A lysine stands out on one helix of the target, UniProt Q8C9A2, placing a positive charge among leucines beside a set of strands. The binder is a 125-residue nanobody. All structures and binding effects described here are computed predictions, not experimental measurements.

Target sequence: PPEETLSLWKGEQARLKARVVDRDTEAWQRDPSFSGLQKVGGVDVSFVKGDSVRACASLVVLSYPELKVVYEDSRMVGLKAPYVSGFLAFREVPFLVELVQRLQEKEPDLMPQVVLVDGNGVLHQRGFGVACHLGVLTELPCIGVAKKLLQVDGLENNALHKEKIVLLQAGGDTFPLIGSSGTVLGMALRSHDHSTKPLYVSVGHRISLEVAVRLTHHCCRFRIPEPIRQADIRSREYI

Starting binder: QVQLQESGGGLVQAGGSLRLSCTTSGFTFSSYAFSWFRQAPGEEREFVGEISSSGDTIVYADSVKGRFTISRDNAKNTFYLQMNSLKTEDTAVYYCARDSVYSSGWGYDNWSDPWGQGTQVTVSS

Predicted complex (target, then binder):
């Protein structure tokens, strides 16, 4: 893409980043058992193999704590922005925002109280990943849940990182992802007793890291949290 | 019986040097990575740096890069923090830790291994 486009995108990320709230803002978040949490959302964008333009975007809402799908909306979309590392959200977020808008219009009583997003939150090259982007534009609490370590701010998938993964022995075990600034950017989470590959959880918007990690763990019947897993299933059915 | 004991702290003038030691017992030292942390009054505990079990991978916080050096001596079951060009902002209680995980909850209060008393480093102007 043109250098002018990248400049505009960096500027937009910086402006929106100022709106991120990285602390708990909802009463259910402060309750040890999440009393008051009834609806958890998940989003996905899955791409048609071999096609740089066509994708399916999905939003699901699950009941909590039952983790049963109560709402789904999947749409084939045409991607307009090219893929650029560190700017992935510009390809995806407009369509995810549209799905949230459609939910508000169609079934407002099913609006999720938090959305789990496949991708990073503040654990990002500019501290503003897809989960932050979606959260700020929708003003919904959002959690970034990545399957691979994004190697930024001194974080590397090196021998030291792998040694710490070995220490994760039970579902719910975590270790902090500490950037070179000394800031905790996220947590590595062993999401399930039978999964040895961790998830990398980071704040998106309107949630503390502690709550984000705890809820992500509670949503995992498998390695991948159920809201994200169900959104992915729906997207793949359309493509 | 996992034990880690910090030592070597003291009062030093800005620009000076100190070497902290962490002696360990009750586990196989060579199998673990280790970390240094510090905590100034009224502040949260801050990561300083970390060394892998082999000693080949060492990571430092930006605030100490180029001034502090972490090393380990497997024969003595000890690892070290060499602090050079000390600044008044380095004043803190320094803690060593075996790399660990948060079990059941999280935060440094839920660290698997208990924290020791630490060693005080005071840097005067």
């Amino acid at each position: 893409p043109p250098e002018e486009t990248l400049s505009l995108w960096k500027g937009e990320q910086a402006r929106l980043k100022a709106r991120v709230v990285d602390r708990d803002t909802e009463a259910w978040q402060r309750d040890p058992s999440f009393s008051g949490l009834q609806k958890v959302g998940g989003v996905d964008v899955s791409f048609v193999k071999g096609d740089s333009v066509r994708a399916c975007a999905s939003l699901v809402v699950l009941s909590y704590p039952e983790l049963k799908v109560v709402y789904e909306d999947s749409r084939m979309v045409g991607l307009k922005a090219p893929y650029v590392s560190g700017f992935l959200a510009f390809r995806e977020v407009p369509f995810l925002v549209e799905l949230v808008q459609r939910l508000q219009e169609k079934e407002p009583d099913l609006m999720p109280q938090v959305v789990l997003v496949d991708g990073n939150g503040v654990l990002h090259q500019r501290g503003f990943g897809v989960a932050c982007h979606l959260g700020v534009l929708t003003e919904l609490p959002c959690i970034g849940v990545a399957k691979k370590l994004l190697q930024v701010d001194g974080l590397e998938n090196n021998a030291l990182h792998k040694e710490k993964i070995v220490l994760l022995q039970a579902g719910g075990d975590t270790f902090p992802l500490i950037g070179s600034s000394g800031t905790v950017l996220g947590m590595a989470l062993r999401s399930h007793d039978h999964s040895t590959k961790p998830l990398y959880v980071s704040v998106g918007h309107r949630i503390s890291l502690e709550v984000a990690v705890r809820l992500t763990h509670h949503c995992c019947r498998f390695r991948i949290p159920e809201p994200i897993r169900q959104a992915d299933i729906r997207s793949r059915e359309y493509i | 019986q996992v034990q880690l004991q910090e030592s070597g702290g003291g009062l030093v003038q800005a620009g000076g040097s100190l070497r902290l030691s962490c002696t360990t017992s009750g586990f196989t030292f060579s199998s673990y990575a280790f970390s240094w942390f510090r905590q100034a009054p009224g502040e949260e505990r801050e990561f300083v740096g970390e060394i892998s079990s082999s000693g080949d991978t060492i990571v430092y916080a930006d605030s100490v890069k180029g001034r502090f050096t972490i090393s380990r001596d497997n024969a003595k079951n000890t690892f070290y923090l060499q602090m050079n060009s000390l600044k008044t902002e380095d004043t803190a209680v320094y803690y060593c830790a075996r790399d660990s995980v948060y079990s059941s909850g999280w935060g440094y209060d839920n660290w698997s291994d208990p924290w020791g008393q630490g060693t005080q480093v005071t840097v005067s102007s």

Numbering is sequential along each chain, not by an antibody scheme. That lysine, target Lys164, forms a salt bridge with binder Glu50. The binder's CDR2 loop also meets target Leu160 and Glu163, while CDR3 reaches target Thr174, Pro176 and Met187. Each round edits the baseline, the best binder so far.

## Round 1

Q: After Ser112Gln in CDR3, does the binder attach better?

A: No, it is predicted to attach about as before. Serine has no steady target contact, and glutamine only grazes target Asp173, apparently adding little. The baseline stays.

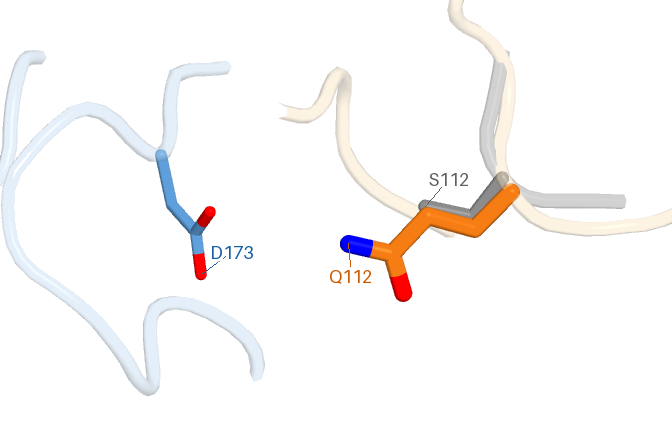
Ser112Gln beside target Asp173, with the old side chain gray, the new one orange and the target blue. Only one of the repeated predictions is pictured each time, with dashes for its possible hydrogen bonds; some don't hold up in repeat predictions, and the text doesn't count them.

## Round 2

Q: What is the predicted binding consequence of Tyr102Lys in CDR3?

A: Decline. Lysine keeps the backbone hydrogen bond with target Thr174 but loses the ring's packing against Pro176 and Met187. A charged, flexible chain probably suits that nonpolar patch poorly. The edit is dropped.

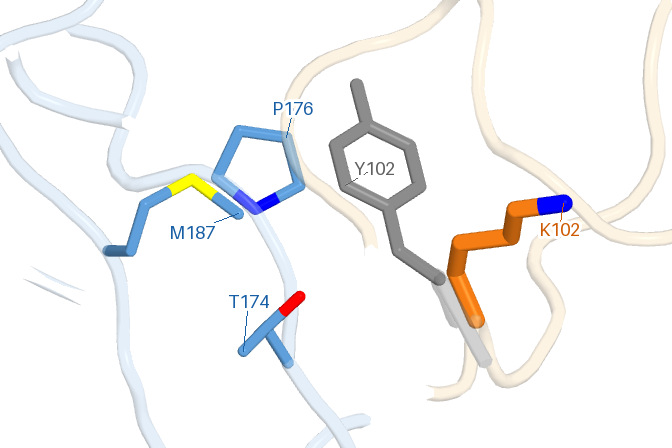
Tyr102Lys with target Thr174, Pro176 and Met187.

## Round 3

Q: What is the net effect of pairing Thr57Val in CDR2 with Val101Leu in CDR3?

A: A large loss in predicted binding. In the baseline, Thr57 rests against target Asn158 and Leu160, and Val101 against target Leu167, Leu168 and Asp173. The variant cannot be placed reliably, so contacts offer no explanation, and neither edit can be blamed alone. Both are dropped.

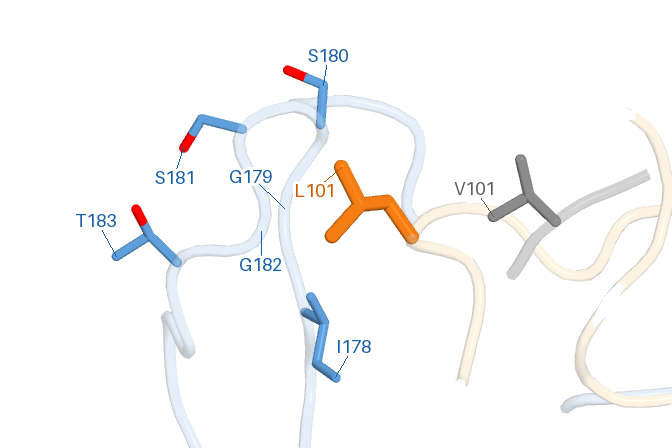
Val101Leu, with the old binder laid onto the new pose, near target Ile178 through Thr183.

## Round 4

Q: Is Trp111Tyr in CDR3 a gain or a loss for binding?

A: A large loss, as modelled. Tryptophan has no steady target contact here, and the variant's pose is uncertain. The larger ring may support the loop's shape, though the contacts cannot show this. Trp111 stays.

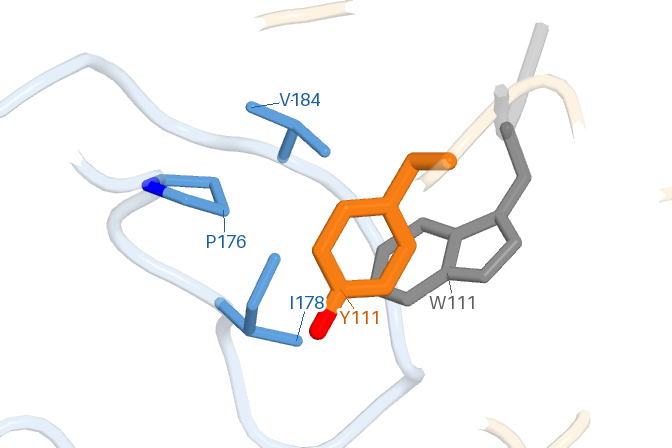
Trp111Tyr, with the old binder laid onto the new pose, near target Pro176, Ile178 and Val184.

## Round 5

Q: With Ser112Tyr in CDR3, is binding tightened or loosened?

A: Greatly tightened, by prediction. Where serine had no steady contact, tyrosine brushes target Pro176 and Ile178. More changes nearby: binder Trp111 now lies against target Pro176 and Met187, and binder Trp106 reaches target Val213. Binder Tyr102 gives up target Thr174 and Met187.

Since glutamine brought no gain, the aromatic ring may be what settles the loop over this nonpolar surface. Ser112Tyr joins the baseline.

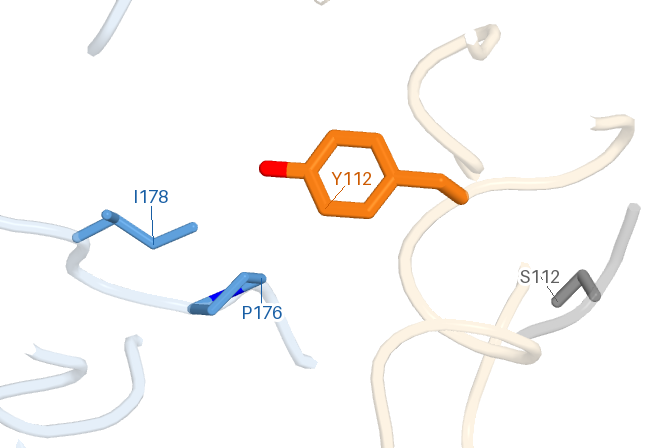
Ser112Tyr, with the old binder laid onto the new pose, beside target Pro176 and Ile178.

## Round 6

Q: Does Thr57Ile in CDR2 make the binder attach better?

A: No, modelled binding is about the same. Isoleucine keeps threonine's contacts with target Asn158 and Leu160 and adds Ala159, suggesting that the hydroxyl is dispensable. The baseline is unchanged.

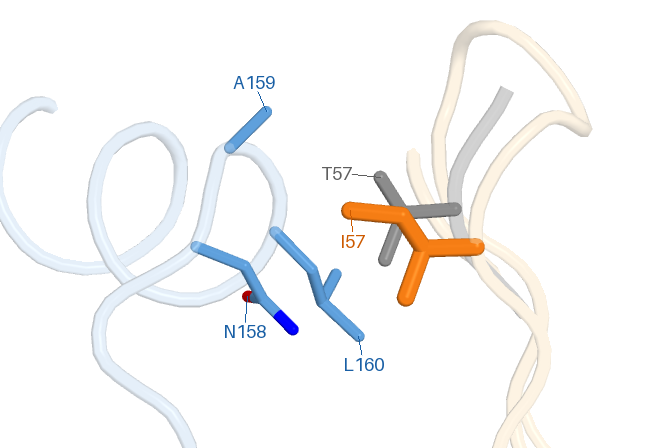
Thr57Ile with target Asn158, Ala159 and Leu160.

## Round 7

Q: What consequence does Val59Glu in CDR2 have for binding?

A: Essentially none is predicted. Valine skims target Asn158 and Leu160, while glutamate hydrogen-bonds to the first and packs against the second. The cost of taking a charge partly out of water may cancel the benefit. The edit is not kept.

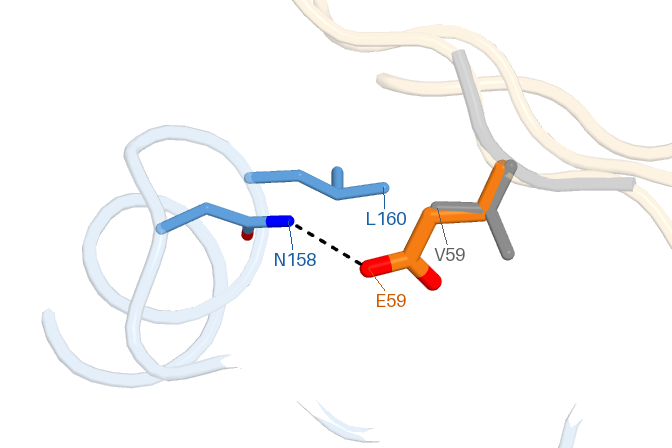
Val59Glu with target Asn158 and Leu160.

## Round 8

Q: What is the net effect of Val59His?

A: A net gain in predicted binding. Histidine trades valine's faint contacts for packing against target Gly154 and Ser180 and a hydrogen bond to the Ile178 backbone. Target Ser180 also gains a hydrogen bond from the backbone of binder Tyr60 and loses one from binder Asp62. A flat, polar ring seems to fit these target loops better than valine or glutamate. Val59His is carried forward.

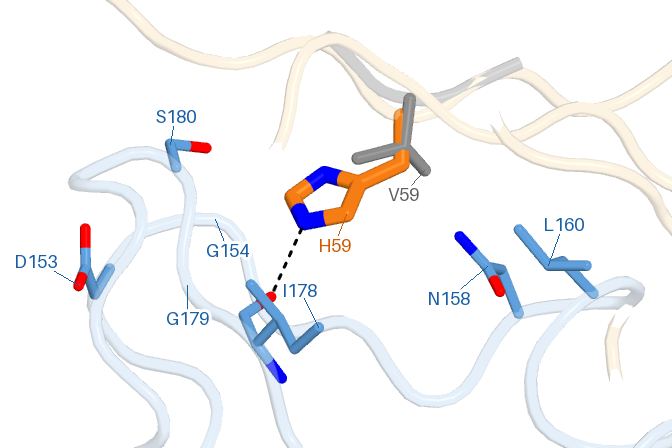
Val59His with target residues including Gly154, Ile178 and Ser180.

## Round 9

Q: Does Tyr102Asp in CDR3 bring a gain or a loss?

A: A large predicted loss. Tyrosine, by now resting against target Gln169, gives way to a carboxylate close to target Asp173. Repulsion between the negative charges is a likely cause, despite new hydrogen bonds between binder Ser103 and target Thr174. The edit is dropped.

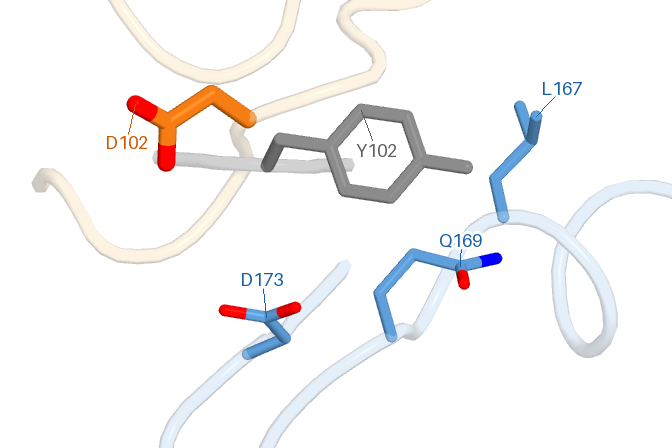
Tyr102Asp with target Leu167, Gln169 and Asp173.

## Round 10

Q: Does Thr57Tyr in CDR2 tighten or loosen binding?

A: Neither, as computed. Tyrosine keeps contact with target Asn158 and exchanges Leu160 for Ala159. As with isoleucine, extra bulk seems tolerated but unrewarded. Thr57 stays.

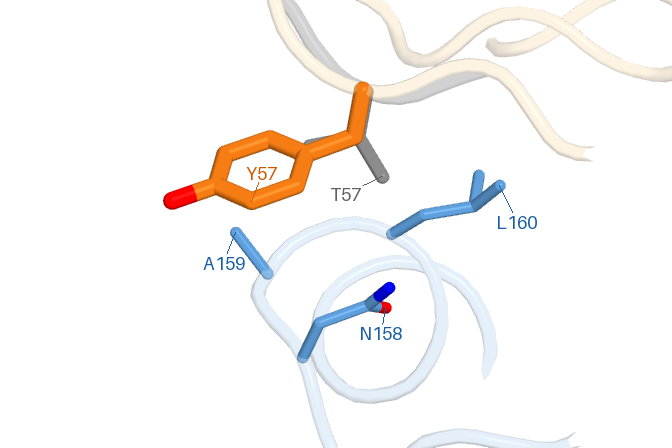
Thr57Tyr with target Asn158, Ala159 and Leu160.

## Round 11

Q: After Tyr102Thr in CDR3, does the binder attach better?

A: Yes, slightly better in the prediction. The contact with target Gln169 is replaced by backbone hydrogen bonds to Thr174, and binder Val101 gains packing against target Asp173 and Thr174.

Threonine is uncharged and favors an extended backbone, which may help it pair with this strand. Lysine also bonded to target Thr174, on an earlier baseline, so that bond alone seems insufficient. Tyr102Thr joins the baseline.

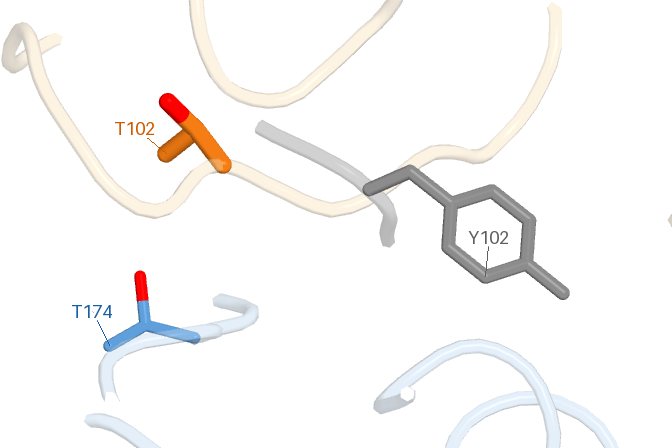
Tyr102Thr, with the old binder laid onto the new pose, beside target Thr174.

## Round 12

Q: In brief, what does Trp111Ile in CDR3 do to binding?

A: A steep decline is predicted. Tryptophan spans target Pro176, Val184 and Met187, whereas isoleucine reaches only Pro176. Together with the tyrosine result, this suggests that the broad double ring matters beyond simply being nonpolar or aromatic. The baseline stays.

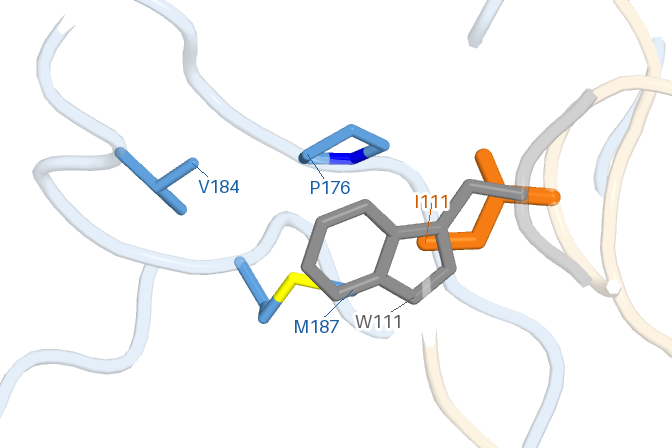
Trp111Ile with target Pro176, Val184 and Met187.

## Round 13

Q: What net effect does Ala33Leu in CDR1 have?

A: No appreciable effect on predicted binding. Alanine lightly touches target Leu160 and Glu163, and leucine presses against both and Lys164. Binder Phe37, Thr57 and Val101 lose some packing, which may offset this. The edit is not kept.

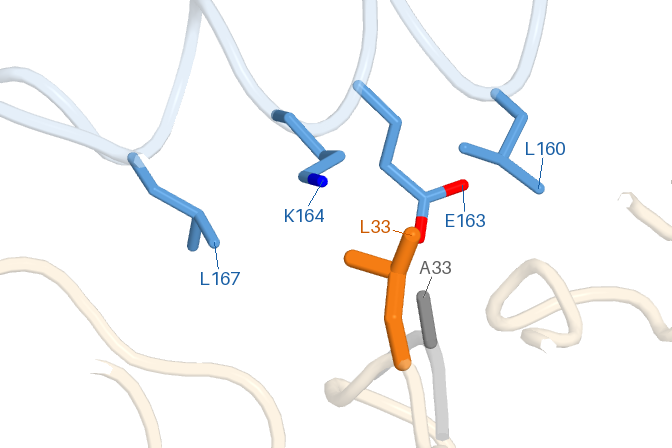
Ala33Leu with target Leu160, Glu163, Lys164 and Leu167.

## Round 14

Q: Is Ser103Asp in CDR3 a gain or a loss?

A: A large loss in computed binding. Serine sits at the edge of target Gly172 and Asp173, so aspartate might be repelled. With no dependable pose for the variant, that remains a guess. The edit is dropped.

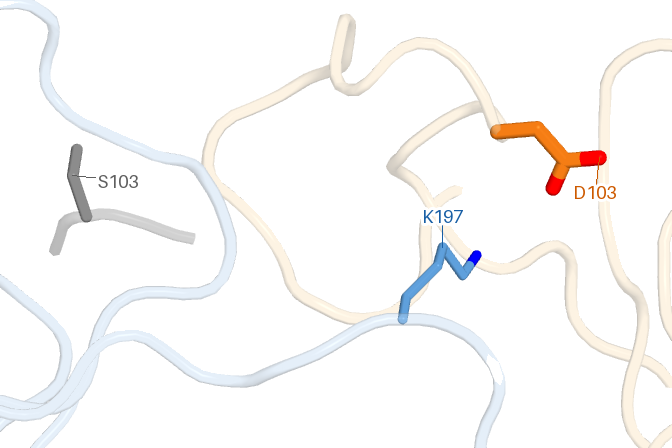
Ser103Asp, with the old binder laid onto the new pose, near target Lys197.

## What this target wants

The best design carries Val59His, Tyr102Thr and Ser112Tyr. It is predicted to bind far better than the start, and its interface is modelled with confidence.

Final binder: QVQLQESGGGLVQAGGSLRLSCTTSGFTFSSYAFSWFRQAPGEEREFVGEISSSGDTIHYADSVKGRFTISRDNAKNTFYLQMNSLKTEDTAVYYCARDSVTSSGWGYDNWYDPWGQGTQVTVSS

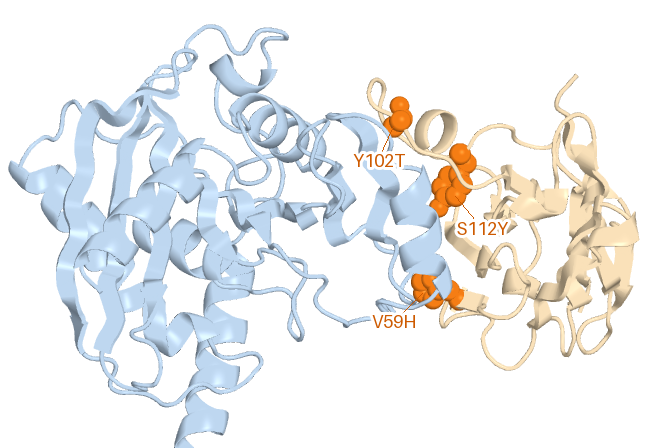
The final complex, with the target pale blue, the binder pale orange, and the Val59His, Tyr102Thr and Ser112Tyr side chains as orange spheres.

The predictions favor large aromatic side chains over the target's nonpolar surface. Binder Trp111 covers target Pro176, Val184 and Met187, and binder Tyr112 joins Phe37 and Phe47 around target Ile178. They also favor histidine at binder position 59, which finally hydrogen-bonds to target Ser180, and, slightly, threonine at 102, whose backbone pairs with target Thr174.

Other contacts persist without being tested individually: binder Glu50 with target Lys164, binder Ser53 with target Glu163, binder Val101 with target Leu168, and binder Trp106 with target Met187. Extra bulk at binder positions 33 and 57 brings no predicted benefit.

The predictions argue against shrinking binder Trp111, putting lysine at 102, combining Thr57Val with Val101Leu, or placing aspartate at 102 or 103, near target Asp173.